The target is FlbD, a flagellar protein from Micrococcales. Its binding site combines a largely nonpolar helical surface, the edge of a neighbouring strand and several charged side chains.

Target sequence: MIVVTRLNGSGFAVNPDLVERIQETPDTTLIMVDGAKYIVRESMVEVIDRIAAYRARIVTMAYGTDSGNATGPQPTLAAVAPLHAAPAPRSIDGGR

Starting minibinder, 87 residues: SNSALANMRALIAHLAQRPLTFADILVIIYVGKKNGFSLEEVGKIMAETYKELGKAEKAAERIKEKAEKEGDKDAMEVYKFFMKNLN

The predicted pose of the binder on its target:
Amino acid sequence: MIVVTRLNGSGFAVNPDLVERIQETPDTTLIMVDGAKYIVRESMVEVIDRIAAYRARIVTMAYGTDSGNATGPQPTLAAVAPLHAAPAPRSIDGGR
Amino acid sequence: SNSALANMRALIAHLAQRPLTFADILVIIYVGKKNGFSLEEVGKIMAETYKELGKAEKAAERIKEKAEKEGDKDAMEVYKFFMKNLN
């Protein structure tokens, strides 16, 4: 699940597996596999980044201790937390 | 880098557990670019992964569909290199 924000400011949990497509014209709209549409305050890139972090977290839980506990850069996996107010991505792969 | 490639392959294999969505294609391209992969490399990695899983035909159809229905130039480029790497 990821949390996004309706235009009225209320939080809303979305299962990324149920998101068919994402549009930004110019408001970000999540179009669900069942056809439901949700307009959210986050930008398209921000939603994509949250989905990517969610996916990375799942992948680490499925494979992480086996293949890359010490060597794999877990932290593309939403390393620690959502980025702060000035969200320049940290070096989440433990490298540079 | 090695870890970036492993992350891309793991992401794609995870998404391949179910039919590919337009949102999945966006996420794959976003993660690929963030990790320094070209669209050619993204297409190649996707082709190799989906071919290994026996799902390449359906994945190709979805990538093409996104490219055409949304006029998505990045998805079109990924599709071209996906198809190039099926053989």

The structures and effects on binding described here are a prediction model's presumably reasonable guesses, not measurements.

At the start, helix 1 of the binder lies against target Arg55 and Val59. Helix 2 begins with a backbone hydrogen bond to target Glu20, then runs across target Ile22, Ile48, Ile51 and Ala52. Each design is made from, and compared with, the parent sequence, meaning the best one so far.

## Design 1: Asn7 and Ala13

Binder Asn7 changes to Asp and Ala13 to Arg, both in helix 1 and neither in steady contact with the target. The predicted effect is positive, and both mutations enter the parent sequence. Asp7 still has no steady partner and Arg13 only grazes target Tyr63, so the contacts do not explain the gain.

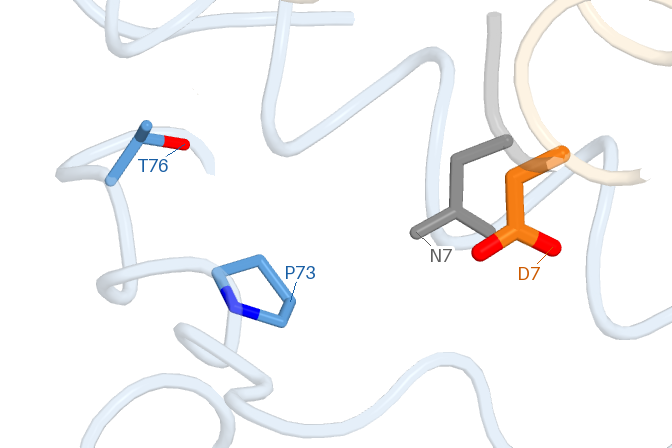
Asn7 to Asp, with the old side chain in gray, the new one in orange, and target Pro73 and Thr76 in blue. Throughout, dashed lines are the polar contacts of just the one model drawn; some don't hold up in repeat predictions, and the text doesn't count them.

## Design 2: Val27

In helix 2, Val27 to Leu enlarges a binder side chain that rests on target Ile51 and Ala52. Predicted affinity falls, so Val27 stays. Leucine keeps the same partners, but binder Ala23 loses contact with target Ile22, suggesting that the extra length disturbs the fit of the helix.

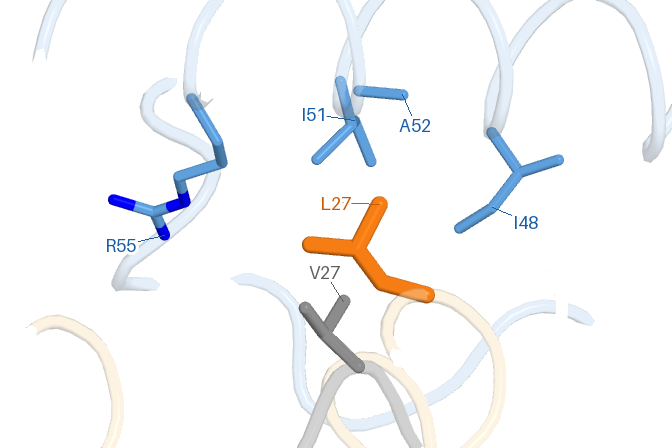
Val27 to Leu beside target Ile48, Ile51, Ala52 and Arg55.

## Design 3: Phe22 and Ala23

Phe22 to Asp and Ala23 to Phe alter the start of binder helix 2, where both residues form backbone hydrogen bonds with target Glu20. Phe22 also leans on target Arg21, and Ala23 on target Val19 and Ile22. The design ranks far worse and is dropped. It cannot be placed on the target with confidence. Crowding at position 23 or lost packing at 22 could be responsible.

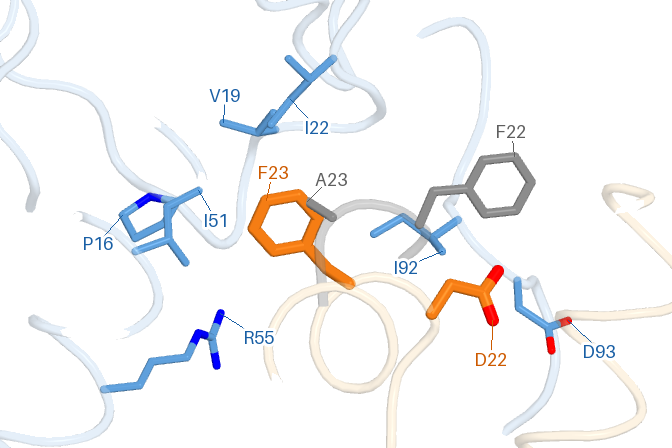
Phe22 to Asp and Ala23 to Phe, with target Val19, Ile22, Ile51 and Arg55.

## Design 4: His14 and Arg18

Binder His14, which hydrogen-bonds to target Arg55 and touches Val59, changes to Leu. Arg18, in the following binder loop, changes to Lys; the arginine forms a salt bridge with target Asp17 but lies near the likewise positive Arg55. The pair is expected to reduce affinity and is not kept. In a shifted pose, Leu14 meets target Ile58 and Val59, while Lys18 rests against target Asp17. The added packing may not repay the lost hydrogen bond and salt bridge.

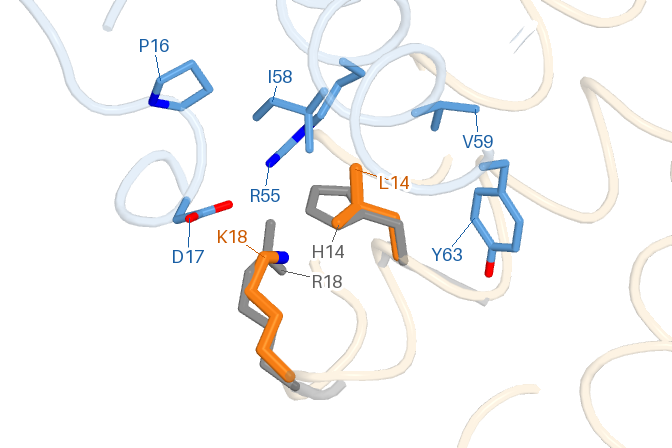
His14 to Leu and Arg18 to Lys near target Asp17, Arg55, Ile58 and Val59.

## Design 5: His14 and Ala23

Here His14 to Leu accompanies Ala23 to Val, replacing binder residues that touch target Arg55 and Val59, and Val19, Glu20 and Ile22, respectively. Predicted affinity falls sharply, and the parent sequence stands. Leu14 again lacks the hydrogen bond. Val23 presses along the target from Val19 to Ile22, while binder Leu26 leaves target Ile22 and Met44. The branched valine may wedge the surfaces apart, though its share is not isolated.

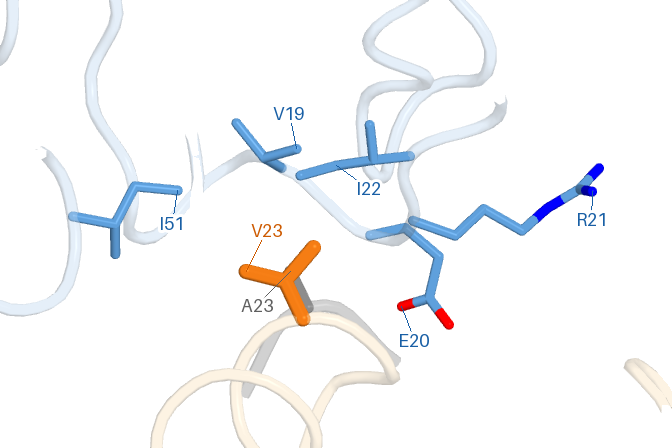
Ala23 to Val with target Val19, Glu20, Arg21, Ile22 and Ile51.

## Design 6: Arg18 and Lys34

Arg18 to Trp replaces the binder's salt-bridge partner for target Asp17, and Lys34 to Arg changes a helix 2 residue that brushes target Asp49. The design ranks worse and is set aside. The pose shifts, and neither new side chain holds a steady contact. Losing the link to Asp17 is a plausible cause.

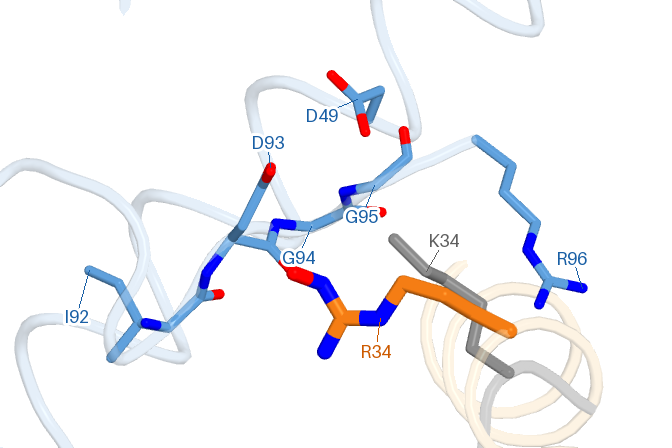
Lys34 to Arg with target Asp49 and the segment from Ile92 to Arg96.

## Design 7: Arg18 and Asp24

The binder mutations are Arg18 to His and Asp24 to Tyr. In the parent sequence, Arg18 pairs with target Asp17, while Asp24 in helix 2 only just reaches target Arg55. The predicted effect is negative, so neither is retained. Both new residues contact target Asp17, with Tyr24 hydrogen-bonding to it and also touching target Pro16. However, the binder shifts and its Leu26 loses target Ile22, so accommodating the tyrosine may cost more than it brings.

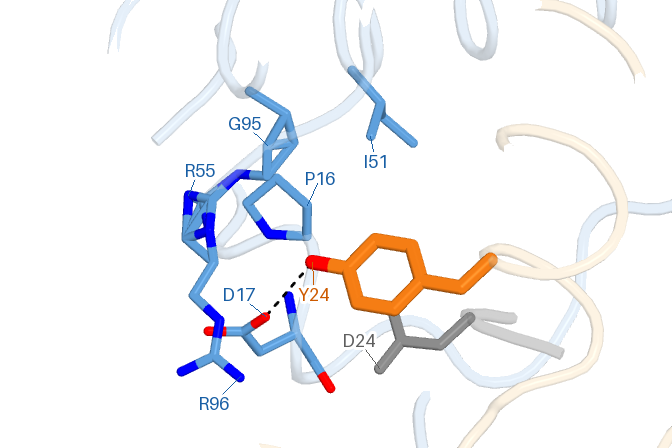
Asp24 to Tyr among target Pro16, Asp17, Ile51 and Arg55.

## Design 8: His14

His14 to Ile is a single mutation of the binder residue that hydrogen-bonds to target Arg55 and lies against Val59. It is expected to reduce affinity greatly, and histidine stays. Ile14 still touches Val59, but its side chain cannot form the hydrogen bond. As in both leucine designs, that loss probably matters, and branching close to the backbone may also fit poorly here.

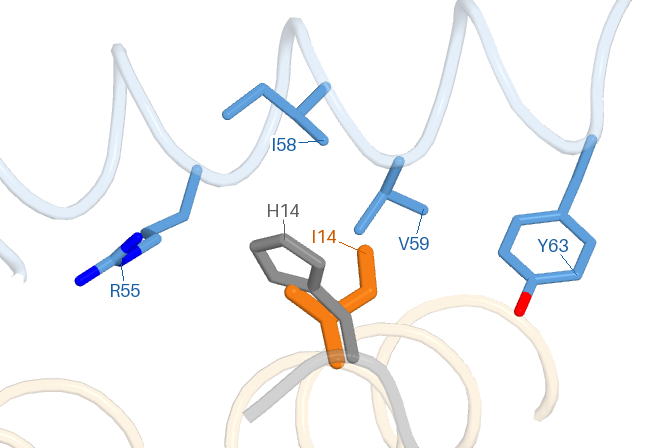
His14 to Ile with target Arg55, Ile58, Val59 and Tyr63.

## Design 9: Ala23

Binder Ala23, whose methyl group sits against target Val19 and Ile22, changes to Leu. This ranks worse and is discarded. Leu23 keeps the backbone bond to target Glu20 but trades Ile22 for Ile51, and binder Leu26 again loses target Ile22 and Met44. Together with the valine and phenylalanine designs, this suggests there is room for only a small side chain.

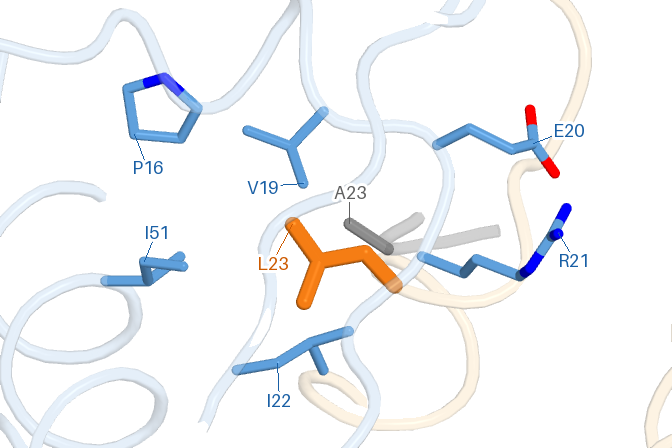
Ala23 to Leu beside target Val19, Glu20, Ile22 and Ile51.

## Design 10: Arg18 and Tyr30

Arg18 to Tyr comes with Tyr30 to Lys. Binder Arg18 pairs with target Asp17, and Tyr30 in helix 2 covers target Ile48, Asp49 and Ala52, hydrogen-bonding to Asp49. The predicted effect is strongly negative, and the parent sequence is unchanged. No reliable binding arrangement emerges. Lysine probably cannot replace the ring's broad packing surface, but the loop mutation may also contribute.

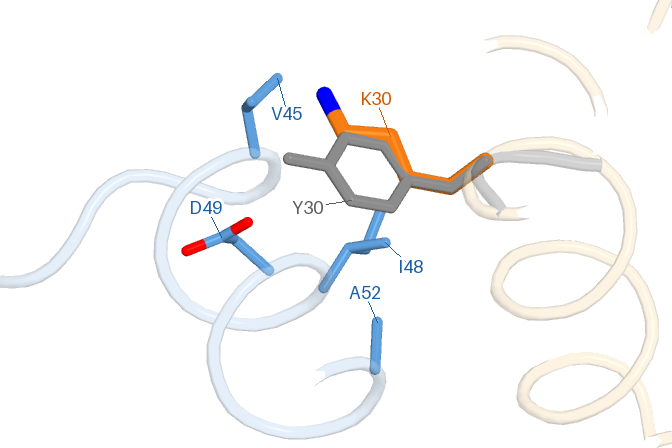
Tyr30 to Lys, overlaid on the parent's pose, with target Val45, Ile48, Asp49 and Ala52.

## Design 11: Ala10 and Leu11

In binder helix 1, Ala10 changes to Thr and Leu11 to Phe. In the parent sequence they touch target Tyr63 and Arg55, respectively. Predicted affinity falls, and both are dropped. Thr10 skims target Val59, while Phe11 reaches target Arg55 and Met61. The pose moves, perhaps to make room for the added bulk.

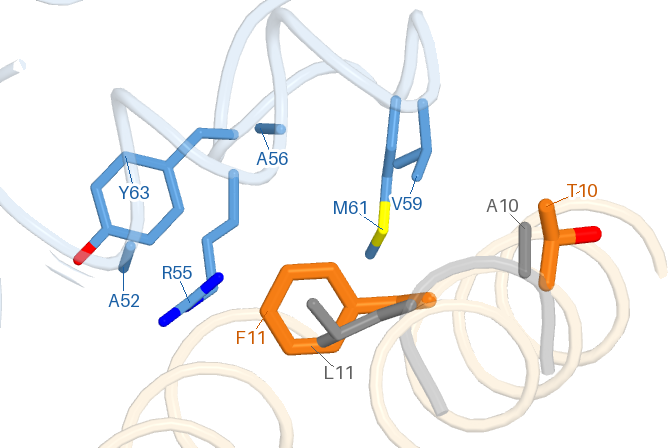
Ala10 to Thr and Leu11 to Phe, with target Arg55, Val59, Met61 and Tyr63.

## Design 12: Arg18 and Phe22

Arg18 to Lys alters the binder residue paired with target Asp17, and Phe22 to Leu the one that bonds to target Glu20 and leans on Arg21. Predicted affinity rises, and both join the parent sequence. Leu22 preserves the backbone bond and the packing. Lys18 touches Asp17 without a salt bridge, and binder Thr21 gains a hydrogen bond to the backbone of target Val19. The loop may sit more comfortably, although Lys18 and that bond also appear in design 4, so neither guarantees a gain.

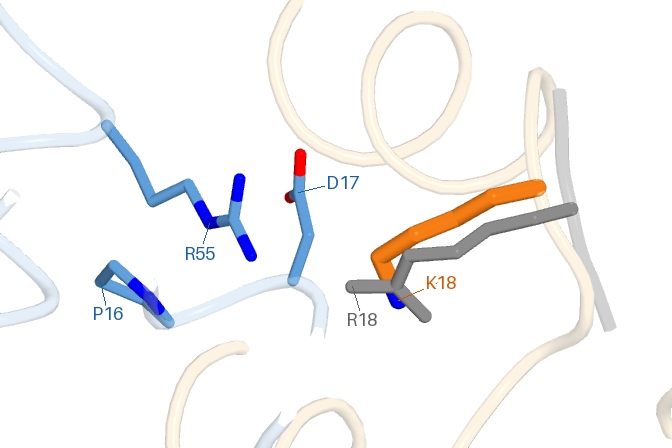
Arg18 to Lys near target Pro16, Asp17 and Arg55.

## Design 13: Asp7 and Val27

Binder Asp7, which has no steady target contact, changes to Thr, and Val27, seated on target Ile51 and Ala52, changes to Trp. The result ranks worse and is not carried forward. Trp27 extends to target Ile48 and Arg55 and hydrogen-bonds to the Ile48 backbone. Meanwhile, binder His14 loses its hydrogen bond, and binder Leu22 and Tyr30 lose some packing. The large ring seems to gain contacts at its neighbours' expense.

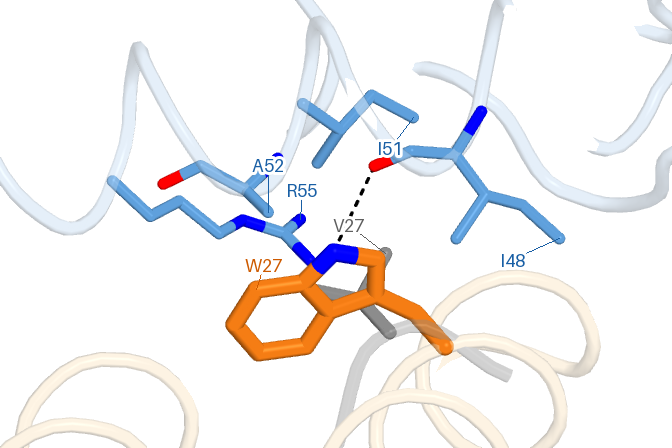
Val27 to Trp with target Ile48, Ile51, Ala52 and Arg55.

## Design 14: Asp7 and Val27

The same binder positions now take Asp7 to Glu, where there is no steady contact, and Val27 to Met, over target Ile51 and Ala52. Predicted affinity falls steeply, leaving the parent sequence in place. Glu7 grazes target Ala56, Met27 additionally reaches target Arg55, and binder Tyr30 loses target Ala52. Excess size at position 27 is the likelier cause, given the result with leucine alone.

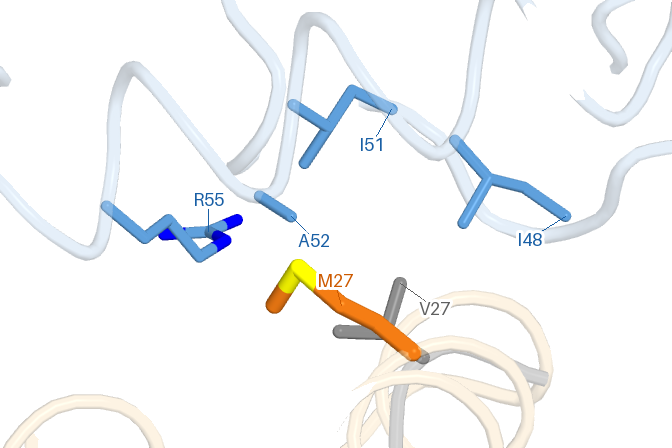
Val27 to Met near target Ile48, Ile51, Ala52 and Arg55.

## Design 15: Leu5 and Tyr50

Leu5 to Ser in helix 1 and Tyr50 to Phe in helix 3 affect binder residues with no lasting target contact. The predicted effect is negative, and neither is kept. The replacements also stay off the target, and binder Thr21 gains packing against target Val19, so the contacts leave this decline unexplained.

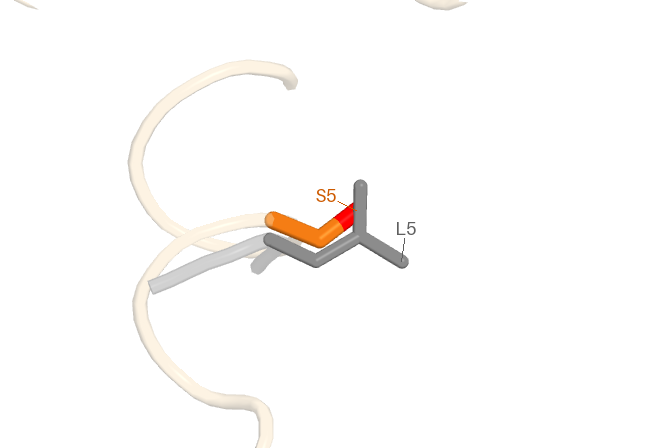
Leu5 to Ser, with no target residue near enough to draw.

## Design 16: Leu26

Leu26 to Asp puts a short, charged side chain in binder helix 2, where leucine contacts target Ile22, Met44 and Ile48. The mutation is expected to enhance affinity and is adopted. Asp26 retains only the Ile48 contact. Giving up nonpolar packing is usually costly, and the contacts do not account for this improvement.

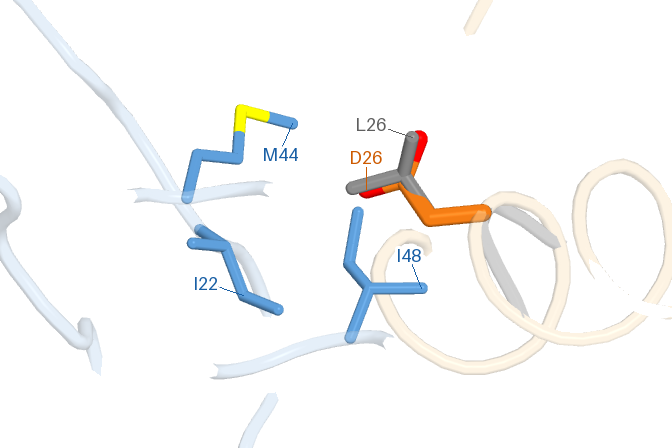
Leu26 to Asp, with the old binder overlaid on the new pose, beside target Ile22, Met44 and Ile48.

## The resulting binder

The best sequence overall is that of design 16: SNSALADMRALIRHLAQKPLTLADIDVIIYVGKKNGFSLEEVGKIMAETYKELGKAEKAAERIKEKAEKEGDKDAMEVYKFFMKNLN

It carries Asn7 to Asp, Ala13 to Arg, Arg18 to Lys, Phe22 to Leu and Leu26 to Asp. It ranks far better than the start, and its interface is predicted with confidence.

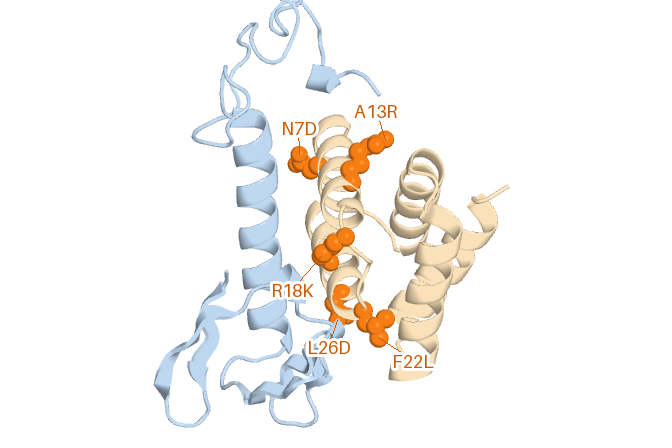
The whole final complex, with the target in pale blue, the binder in pale orange and the mutated side chains as orange spheres.

## What FlbD wants from a binder

The predictions favor a closely seated helix 2. Binder positions 22 and 23 hold the backbone of target Glu20, with leucine sufficient at 22, and binder Thr21 bonds to target Val19. Small nonpolar side chains suit binder positions 23 and 27: alanine against target Val19 and Ile22, and valine against Ile51 and Ala52. Binder Tyr30 supplies a broad ring and a hydrogen bond to target Asp49. At binder position 26, aspartate is preferred to leucine, for unclear reasons.

Around target Arg55, the favored binder keeps a hydrogen bond from His14, a salt bridge from Asp24 and packing from Leu11 and Leu15. Lysine or arginine at binder position 18 suits target Asp17.

The predictions disfavor larger side chains at binder positions 23 and 27 and aliphatic replacements for His14. Rings at position 18 and added bulk at 10, 11 and 24 also fare poorly, though these appear only in paired mutations. Extra contacts seem to be worth little when they displace the existing ones.